An arginine on one of the target's loops was the landmark of this site, touched by the starting nanobody's framework, CDR2 and CDR3 alike. The target was a YwqK family antitoxin from Glycomyces, possibly a single domain of it. Every structure and outcome here came from computation, and nothing was measured at the bench.

Target sequence: MGQEELTDTSAMPRVPDDDLDVDGDQRFSYEGRRFTGIGFEENRGGGRDEIAYRDGYQHGPARTIAADGTVLVEDWYCKAFRHGVSRQFRPDGSLAAAVAYDGGTVVWRVAFDGGVATEQWALPSDAPEQESIAKTRTVYDLPPVPGPSAAASLGVH

Starting nanobody: QVQLVESGGGPVEAGGSLRLSCAASGRDAGDKYMAWFRQAPGKEREFLSVLTPFGVLLSIADSVKGRFTMSRDPAKITVYLQMNGLKPEDTAVYYCAASPTGFGFSSRRKLTLVDWGQGTQVTVSS

The predicted pose of the binder on its target:
């Protein structure tokens, strides 16, 4: 007898973001239940904005997509915090910048030209902000944020 | 919260040009979507243009396309609106706006997350 781990890869529910209800704590619901899925809308450029939710919180990717399907911005959220490596792209689809957020605070950024890092900055390890960043991560059980060496990788979602 | 201060408005003759500036300040100012809106007397606030945080044009309103150009100075946290070929119907208070997401400039109820400047008056005489 093999127990197969059933992995259901069916598409997550997709609803117009305007159909979600939100309470005073920024928790989202659809049809009276905490929403897990993708909220979407047309953006002002004729493309799409997409936001991932889990259990009523913004969680996973949030994307600004141009009319031609090019991803212009990909942000990441965890338990409503902006958390992880945000990527910004040029209209030709090339990576322009990566910005890392740890519990809502920028901890490093890298700019790119022609696939090559041209500028970078990181919050110093002895900066006073480091204590509050670590406390937030611990209190909310946020995963570690990758270091700047992950900046160019598109697979670090 | 991002603080936004518009400048560069004033009187101008029809056919003339103006360049509006919006200085953004605050820790997250460099990571915002930035937009221009305007509000003419007795009318609703009208969307004009929005840039992504990197300064890529996401949208510009048809009413000003070809005449207005939005840009961002990446070395300074400043956005600009270059207005050419001004017409009397361009008379309005012009507002700069900032949002953490692209949703802040759509017709969504989340517009409460948008930071607004105080506005700068543009008056185009015929």
């Amino acid at each position: 007898m093999g127990q197969e781990e059933l992995t259901d890869t069916s598409a997550m529910p997709r609803v117009p973001d305007d159909d979600l209800d939100v309470d005073g704590d920024q928790r989202f619901s659809y049809e009276g239940r905490r929403f897990t899925g993708i909220g979407f809308e047309e953006n002002r450029g004729g493309g799409r904005d997409e936001i991932a939710y889990r259990d009523g919180y913004q969680h996973g990717p949030a994307r600004t997509i141009a009319a031609d399907g090019t991803v212009l911005v990909e942000d990441w959220y965890c338990k409503a915090f902006r958390h992880g490596v945000s990527r910004q792209f040029r209209p030709d689809g090339s990576l322009a910048a990566a910005v890392a957020y740890d519990g809502g605070t920028v901890v490093w950024r890298v700019a790119f030209d022609g696939g090559v890092a041209t500028e970078q900055w990181a919050l110093p390890s002895d900066a006073p902000e480091q204590e509050s960043i670590a406390k937030t991560r611990t209190v909310y059980d946020l995963p570690p944020v990758p270091g700047p060496s992950a900046a160019a990788s598109l697979g670090v979602h | 919260q991002v603080q936004l201060v518009e400048s560069g408005g004033g009187p101008v003759e029809a056919g003339g040009s103006l360049r509006l500036s919006c200085a953004a300040s605050g820790r997250d100012a460099g990571d915002k979507y930035m937009a221009w809106f305007r509000q003419a007397p007795g009318k609703e606030r009208e969307f004009l243009s929005v840039l992504t945080p990197f300064g890529v044009l996401l949208s510009i309103a048809d009413s000003v396309k070809g005449r207005f150009t939005m840009s961002r100075d990446p070395a300074k946290i400043t956005v600009y609106l270059q207005m050419n070929g001004l017409k009397p119907e361009d008379t309005a208070v012009y507002y700069c706006a900032a949002s953490p997401t692209g949703f802040g400039f759509s017709s969504r109820r989340k517009l409460t997350l948008v930071d607004w400047g105080q506005g700068t008056q543009v008056t185009v005489s015929s």

Numbering runs sequentially along each chain rather than by an antibody scheme. The landmark was target Arg44, which lay against binder Phe47 and Ser59 and hydrogen-bonded to the backbone of binder Phe105. Binder Tyr33 and Thr52 rested on target Val73, and binder Phe103 on target Asp49 and Ile51. Salt bridges joined binder Asp31 to target Arg109 and binder Lys110 to target Asp17. All changes below were made in the binder.

The first variant changed threonine 101 to serine in CDR3, and the modelled interface improved greatly. Threonine had only grazed target Tyr77, and serine was similarly peripheral, but binder Phe103 now settled against that tyrosine. Removing a methyl group may have let the loop seat better. This became the best design so far.

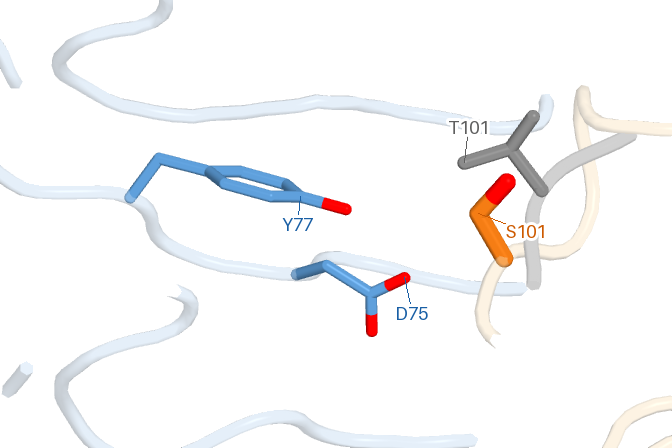
Threonine 101 to serine near target Asp75 and Tyr77, with the old side chain gray, the new one orange and target residues blue. These views use one predicted model apiece and draw its polar contacts as dashes; only those that persist from model to model count as bonds in the text.

With proline 100 to arginine in CDR3, the binder was predicted to bind more weakly. The backbone hydrogen bond to target Arg82 survived, but binder Phe103 left target Tyr77 and binder Asp31 lost its salt bridge. Proline's rigid ring may have helped shape the loop, and it was kept.

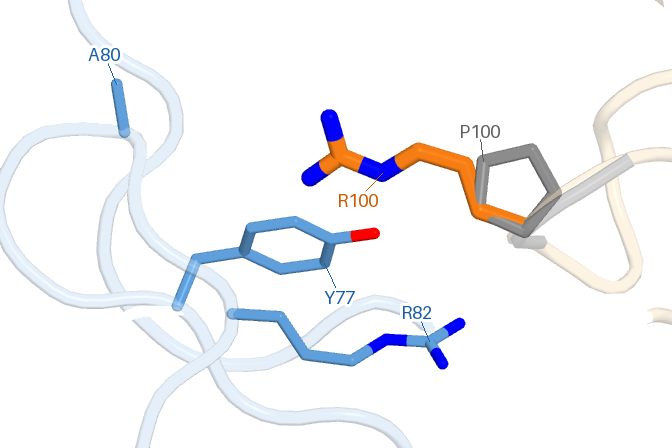
Proline 100 to arginine near target Tyr77, Ala80 and Arg82.

Changing leucine 58 to histidine in CDR2 made the modelled interface deteriorate sharply. Leucine had lain on target Leu72 and Val73, whereas the variant could not be placed reliably. A polar ring probably suited this hydrophobic patch poorly, so leucine stayed.

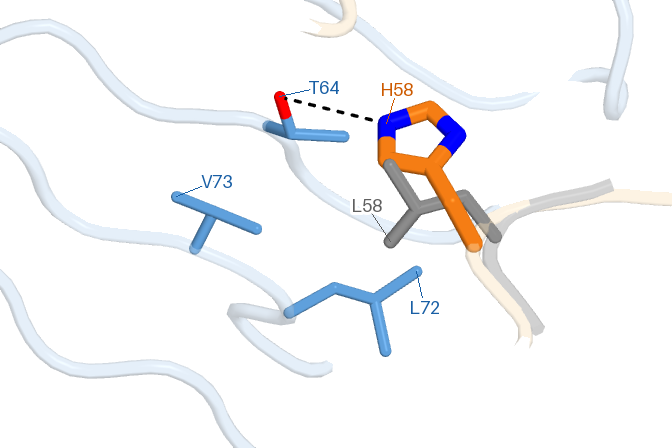
Leucine 58 to histidine near target Thr64, Leu72 and Val73.

Arginine 27 to lysine in CDR1, valine 56 to leucine in CDR2 and glycine 102 to alanine in CDR3 together gave tighter predicted binding. Position 27 remained marginal. Leu56 reached target Gln88 and Ala96, where valine had made only glancing contact, and Ala102 set its methyl group on target Val73. Either addition could have filled spare room, and all three changes were carried forward.

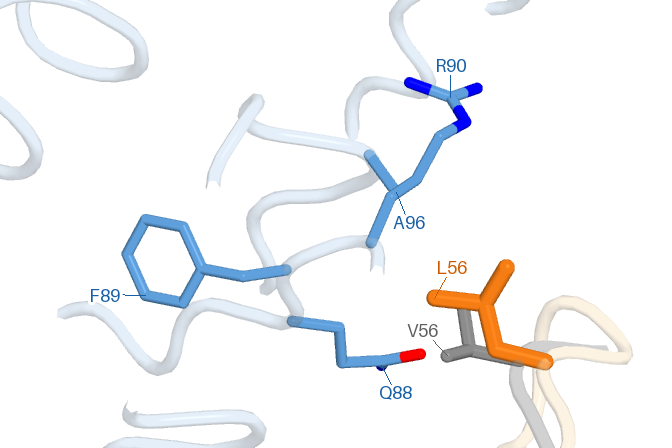
Valine 56 to leucine near target Gln88, Phe89, Arg90 and Ala96.

The next variant combined glycine 30 to glutamate in CDR1 with phenylalanine 54 to serine and serine 59 to histidine in CDR2. The modelled interface improved. Glu30 formed a salt bridge with target Arg109, where glycine had made no lasting contact. Ser54 traded phenylalanine's packing on target Ala97, Val99, Arg109 and Ala111 for hydrogen bonds to target Gln88. His59 spread across target Asn43, Arg44 and Gly45. Binder Lys76 also no longer sat close to the like-charged target Arg109. The credit could not be divided, and the variant became the best design so far.

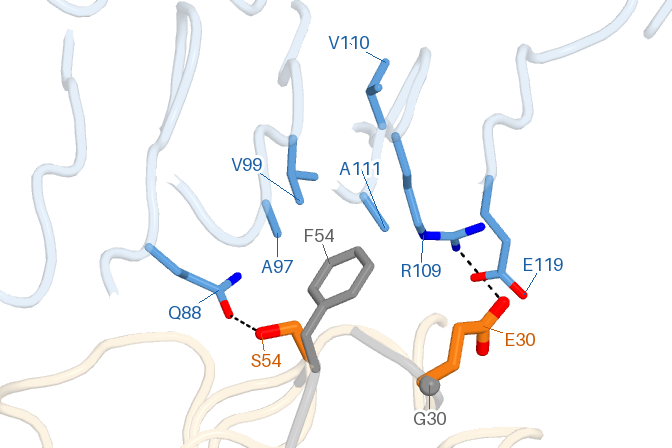
Phenylalanine 54 to serine and glycine 30 to glutamate near target Gln88, Val99 and Arg109.

Serine 107 to lysine in CDR3 weakened predicted binding. Serine had skimmed target Asp18 and Glu41, but lysine ended up by target Arg44, a like charge. Binder Ala102 and Phe103 lost target Val73 and Tyr77 respectively, and binder Lys110 lost target Asp17, suggesting a disturbed loop. Serine was retained.

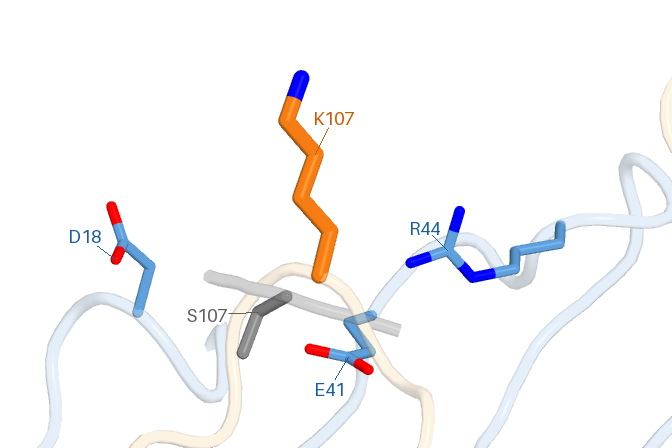
Serine 107 to lysine near target Asp18, Glu41 and Arg44.

When serine 54 to phenylalanine was combined with phenylalanine 105 to tyrosine and serine 106 to aspartate in CDR3, the modelled interface deteriorated badly. No dependable pose emerged. Ser106 had hydrogen-bonded to target Glu41, which would plausibly repel an aspartate, though that change was not isolated. The variant was dropped.

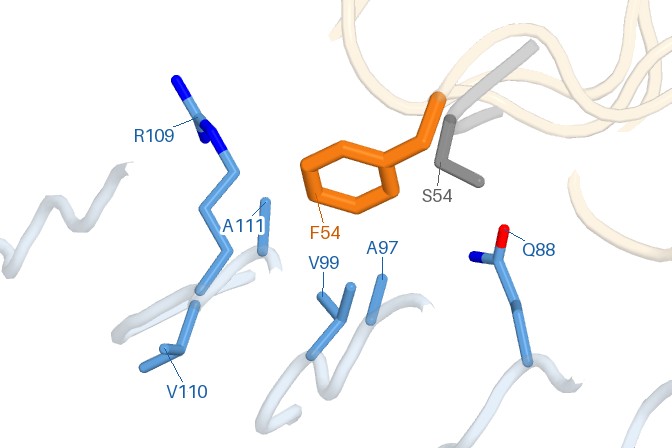
Serine 54 to phenylalanine near target Gln88, Ala97, Val99 and Arg109.

Phenylalanine 105 to aspartate, on its own, was predicted to bind far more weakly and was also dropped. Its placement was uncertain. Phe105 had bonded to target Arg44 through its backbone, which aspartate shares, so the contacts did not explain the result. The ring may have supported the loop's shape.

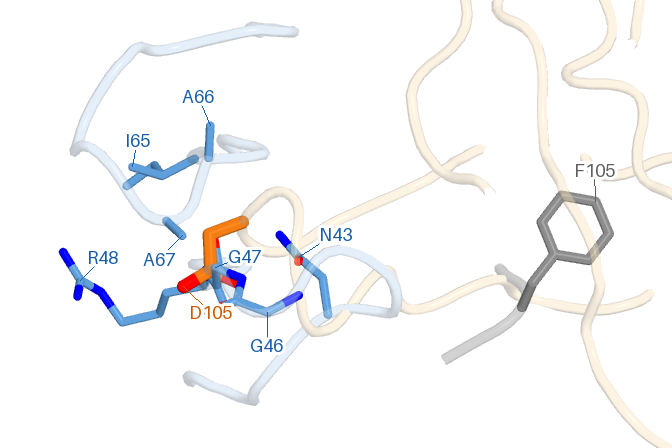
Phenylalanine 105 to aspartate, laid onto the earlier design's pose, near target Asn43, Gly46, Arg48 and Ile65.

Leucine 56 to threonine, histidine 59 to serine and arginine 109 to glycine in CDR3 brought a large deterioration in the modelled interface. The pose shifted. Thr56 met target Pro91 instead of Arg90 and Ala96, and Ser59 held only target Arg44. Glycine gave up the binder arginine's salt bridge to target Asp17 and its contact with target Val22. Binder Arg108 paired with target Asp18, evidently without compensating, and none of the changes was kept.

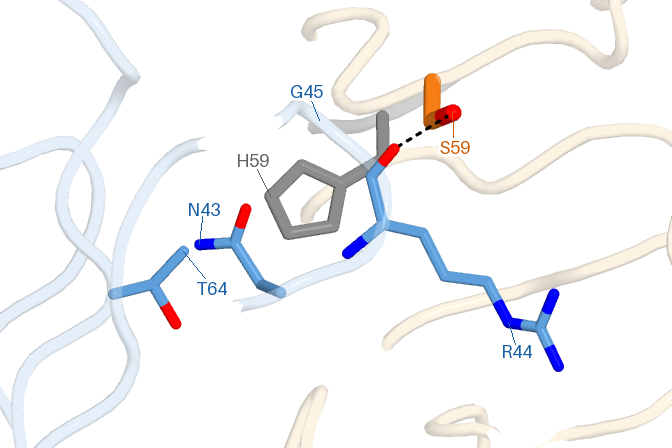
Histidine 59 to serine near target Asn43, Arg44, Gly45 and Thr64.

A variant carrying tyrosine 33 to arginine in CDR1, serine 107 to lysine and arginine 109 to serine was predicted to bind much more weakly. The model gave it no trustworthy position. It put a charge where tyrosine had covered target Val73, removed an arginine that had paired with target Asp17 and repeated an unfavorable lysine. Any of these could have contributed, and the best design so far stood.

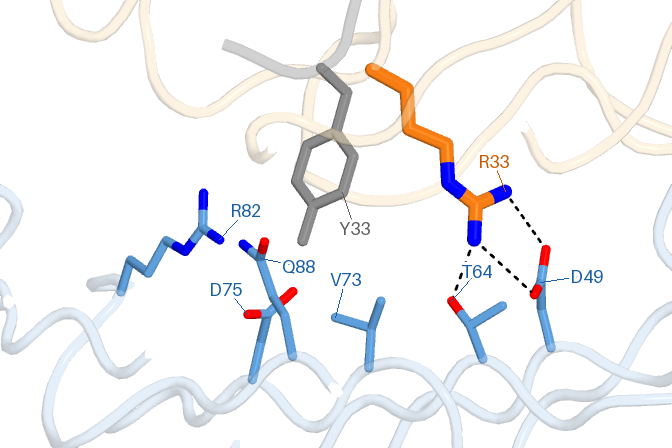
Tyrosine 33 to arginine near target Asp49, Val73, Asp75 and Arg82.

Reverting serine 54 to phenylalanine, leucine 56 to valine and alanine 102 to glycine made the modelled interface deteriorate. Phe54 regained its old patch but gave up the hydrogen bonds to target Gln88. Val56 fell short of target Ala96, and Gly102 left target Val73. The variant was set aside, although its retained pose suggested that Phe54 alone had not caused the earlier loss of placement.

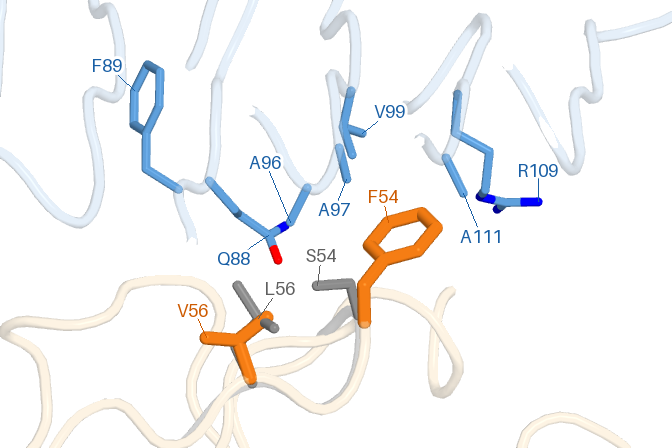
Serine 54 to phenylalanine and leucine 56 to valine near target Gln88, Ala96, Val99 and Arg109.

Predicted binding became far weaker with serine 101 to isoleucine. Like serine, isoleucine only brushed target Tyr77 and Arg82, but binder Phe103 lost its contact with Tyr77. Isoleucine and the original threonine both branch next to the backbone, so such bulk may have kept the loop from seating. Serine stayed.

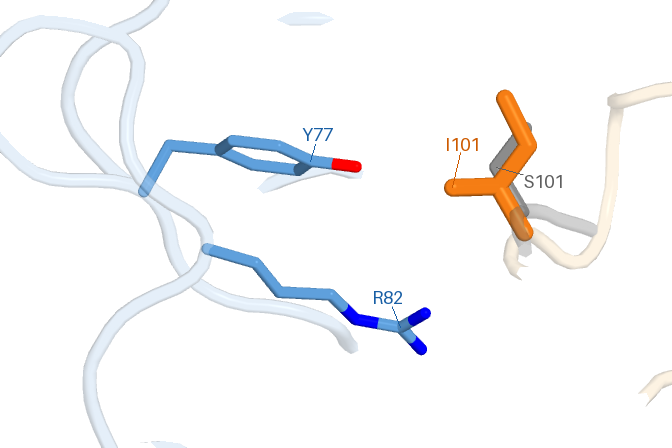
Serine 101 to isoleucine near target Tyr77 and Arg82.

Aspartate 31 to phenylalanine in CDR1, threonine 52 to glutamine in CDR2 and alanine 102 to isoleucine caused a steep deterioration in the modelled interface. No reliable pose remained. Phenylalanine could not replace the salt bridge to target Arg109, and the larger residues at 52 and 102 may have crowded target Gln88 and Val73. The set was discarded.

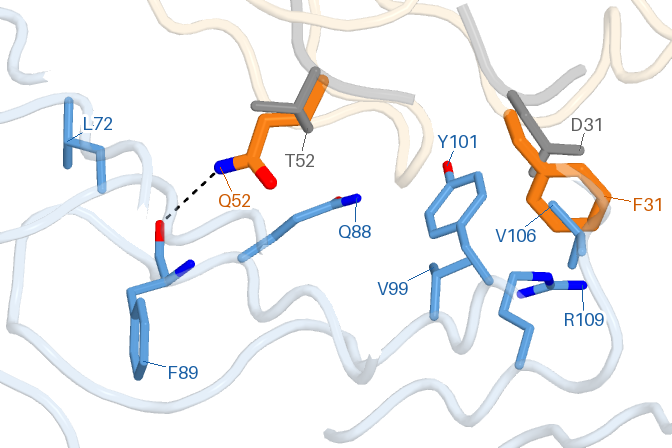
Aspartate 31 to phenylalanine and threonine 52 to glutamine near target Gln88, Val106 and Arg109.

With leucine 58 to methionine, proline 100 to arginine and leucine 111 to phenylalanine in CDR3, the binder was predicted to bind much more weakly. Met58 moved from target Leu72 to Thr64 and Val73, and Phe111 reached target Phe28. However, binder Phe103 left target Tyr77, as it had with Arg100 alone, and binder Ala102 left target Val73. The new hydrophobic contacts apparently did not offset these losses, and nothing was carried forward.

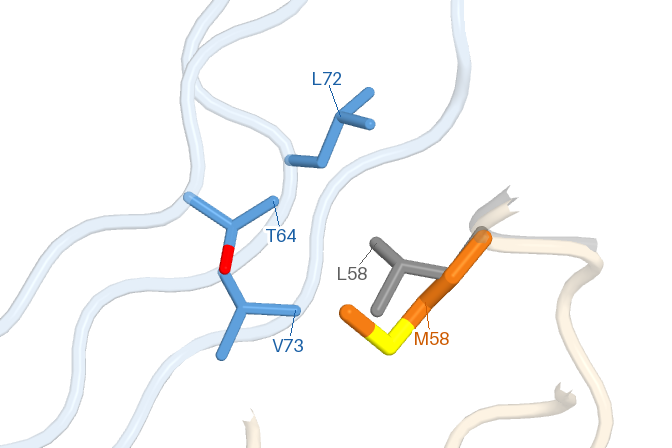
Leucine 58 to methionine near target Thr64, Leu72 and Val73.

The modelled interface deteriorated after glutamate 30 to phenylalanine, histidine 59 to leucine and lysine 110 to tyrosine in CDR3. Target Arg109 lost its salt bridges to binder positions 30 and 31, and Leu59 touched only target Asn43. Tyr110 gave up lysine's pairing with target Asp17 and Glu41. Uncharged, greasier side chains seemed a poor match for these polar partners, so the earlier residues stayed.

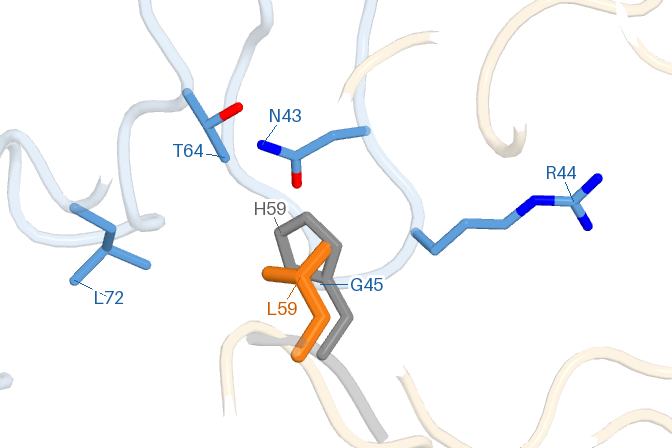
Histidine 59 to leucine near target Asn43, Arg44 and Gly45.

Serine 106 to arginine, arginine 109 to serine and lysine 110 to glutamine, all in CDR3, weakened predicted binding greatly. Arg106 made a salt bridge to target Asp49, Ser109 hydrogen-bonded to target Asp17, and Gln110 lay on target Ile51. Yet the charge pairs with target Asp17 and Glu41 were gone, and binder Phe47 and His59 came away from target Arg44. Relocating the positive charge may have moved the binder off its footing, and the variant was not kept.

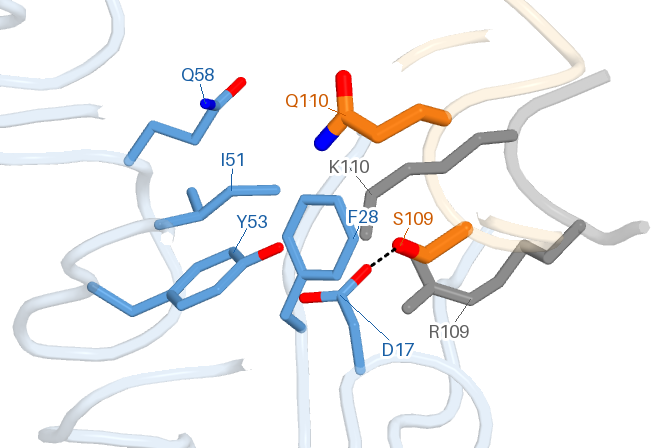
Arginine 109 to serine and lysine 110 to glutamine, with the old binder laid onto the new pose, near target Asp17, Phe28 and Ile51.

Tyrosine 33 to glycine, leucine 58 to isoleucine and phenylalanine 103 to tyrosine together made the modelled interface deteriorate strongly. Gly33 lost target Val73, and Ile58 only grazed target Leu72 and Val73. Tyr103 stayed on target Asp49, Ile51 and Ala62 and hydrogen-bonded to target Tyr77. Thinner cover on the hydrophobic patch was a plausible cause, though tyrosine was never tested alone at 103. This variant was dropped too.

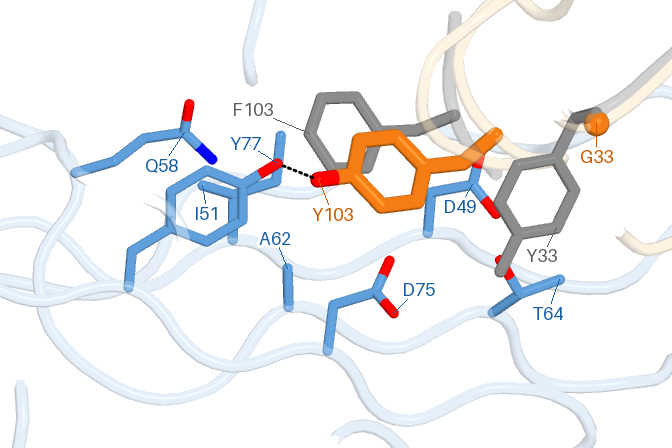
Phenylalanine 103 to tyrosine and tyrosine 33 to glycine near target Asp49, Ile51, Ala62 and Tyr77.

The best design overall carried Lys27, Glu30, Ser54, Leu56, His59, Ser101 and Ala102. Its interface was modelled with confidence, and it was predicted to bind far more tightly than the starting nanobody.

Final sequence: QVQLVESGGGPVEAGGSLRLSCAASGKDAEDKYMAWFRQAPGKEREFLSVLTPSGLLLHIADSVKGRFTMSRDPAKITVYLQMNGLKPEDTAVYYCAASPSAFGFSSRRKLTLVDWGQGTQVTVSS

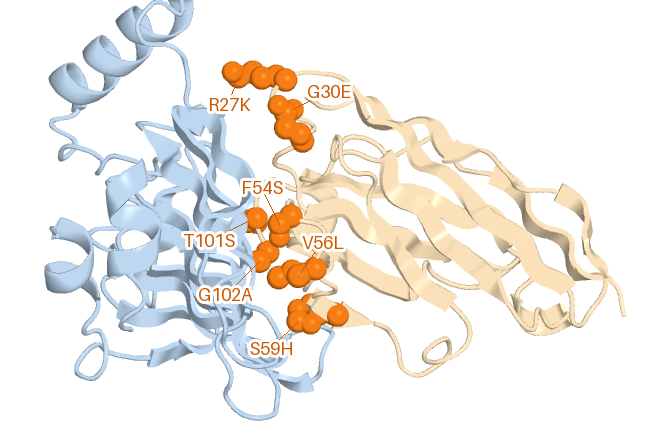
The final complex, with the target pale blue, the binder pale orange and side chains that differ from the start as orange spheres.

The predictions favored a hydrophobic center, with binder Tyr33 and a small Ala102 on target Val73, Leu58 on target Leu72, and Phe103 against target Ile51, Ala62 and Tyr77. Behind that contact, they preferred proline at binder position 100 and an unbranched serine at 101.

Around the center, they favored complementary charge: acidic binder residues 30 and 31 facing target Arg109, and basic binder residues 109 and 110 facing target Asp17 and Glu41. The best design also offered small hydroxyl side chains to target Gln88 (Thr52, Ser54) and Glu41 (Ser106), Leu56 to target Arg90 and Ala96, and Phe47 and His59 to the Arg44 loop. Many of these preferences came from grouped changes and remain tentative. Single changes argued most directly against histidine at binder position 58, arginine at 100, branched side chains at 101, aspartate at 105 and lysine at 107.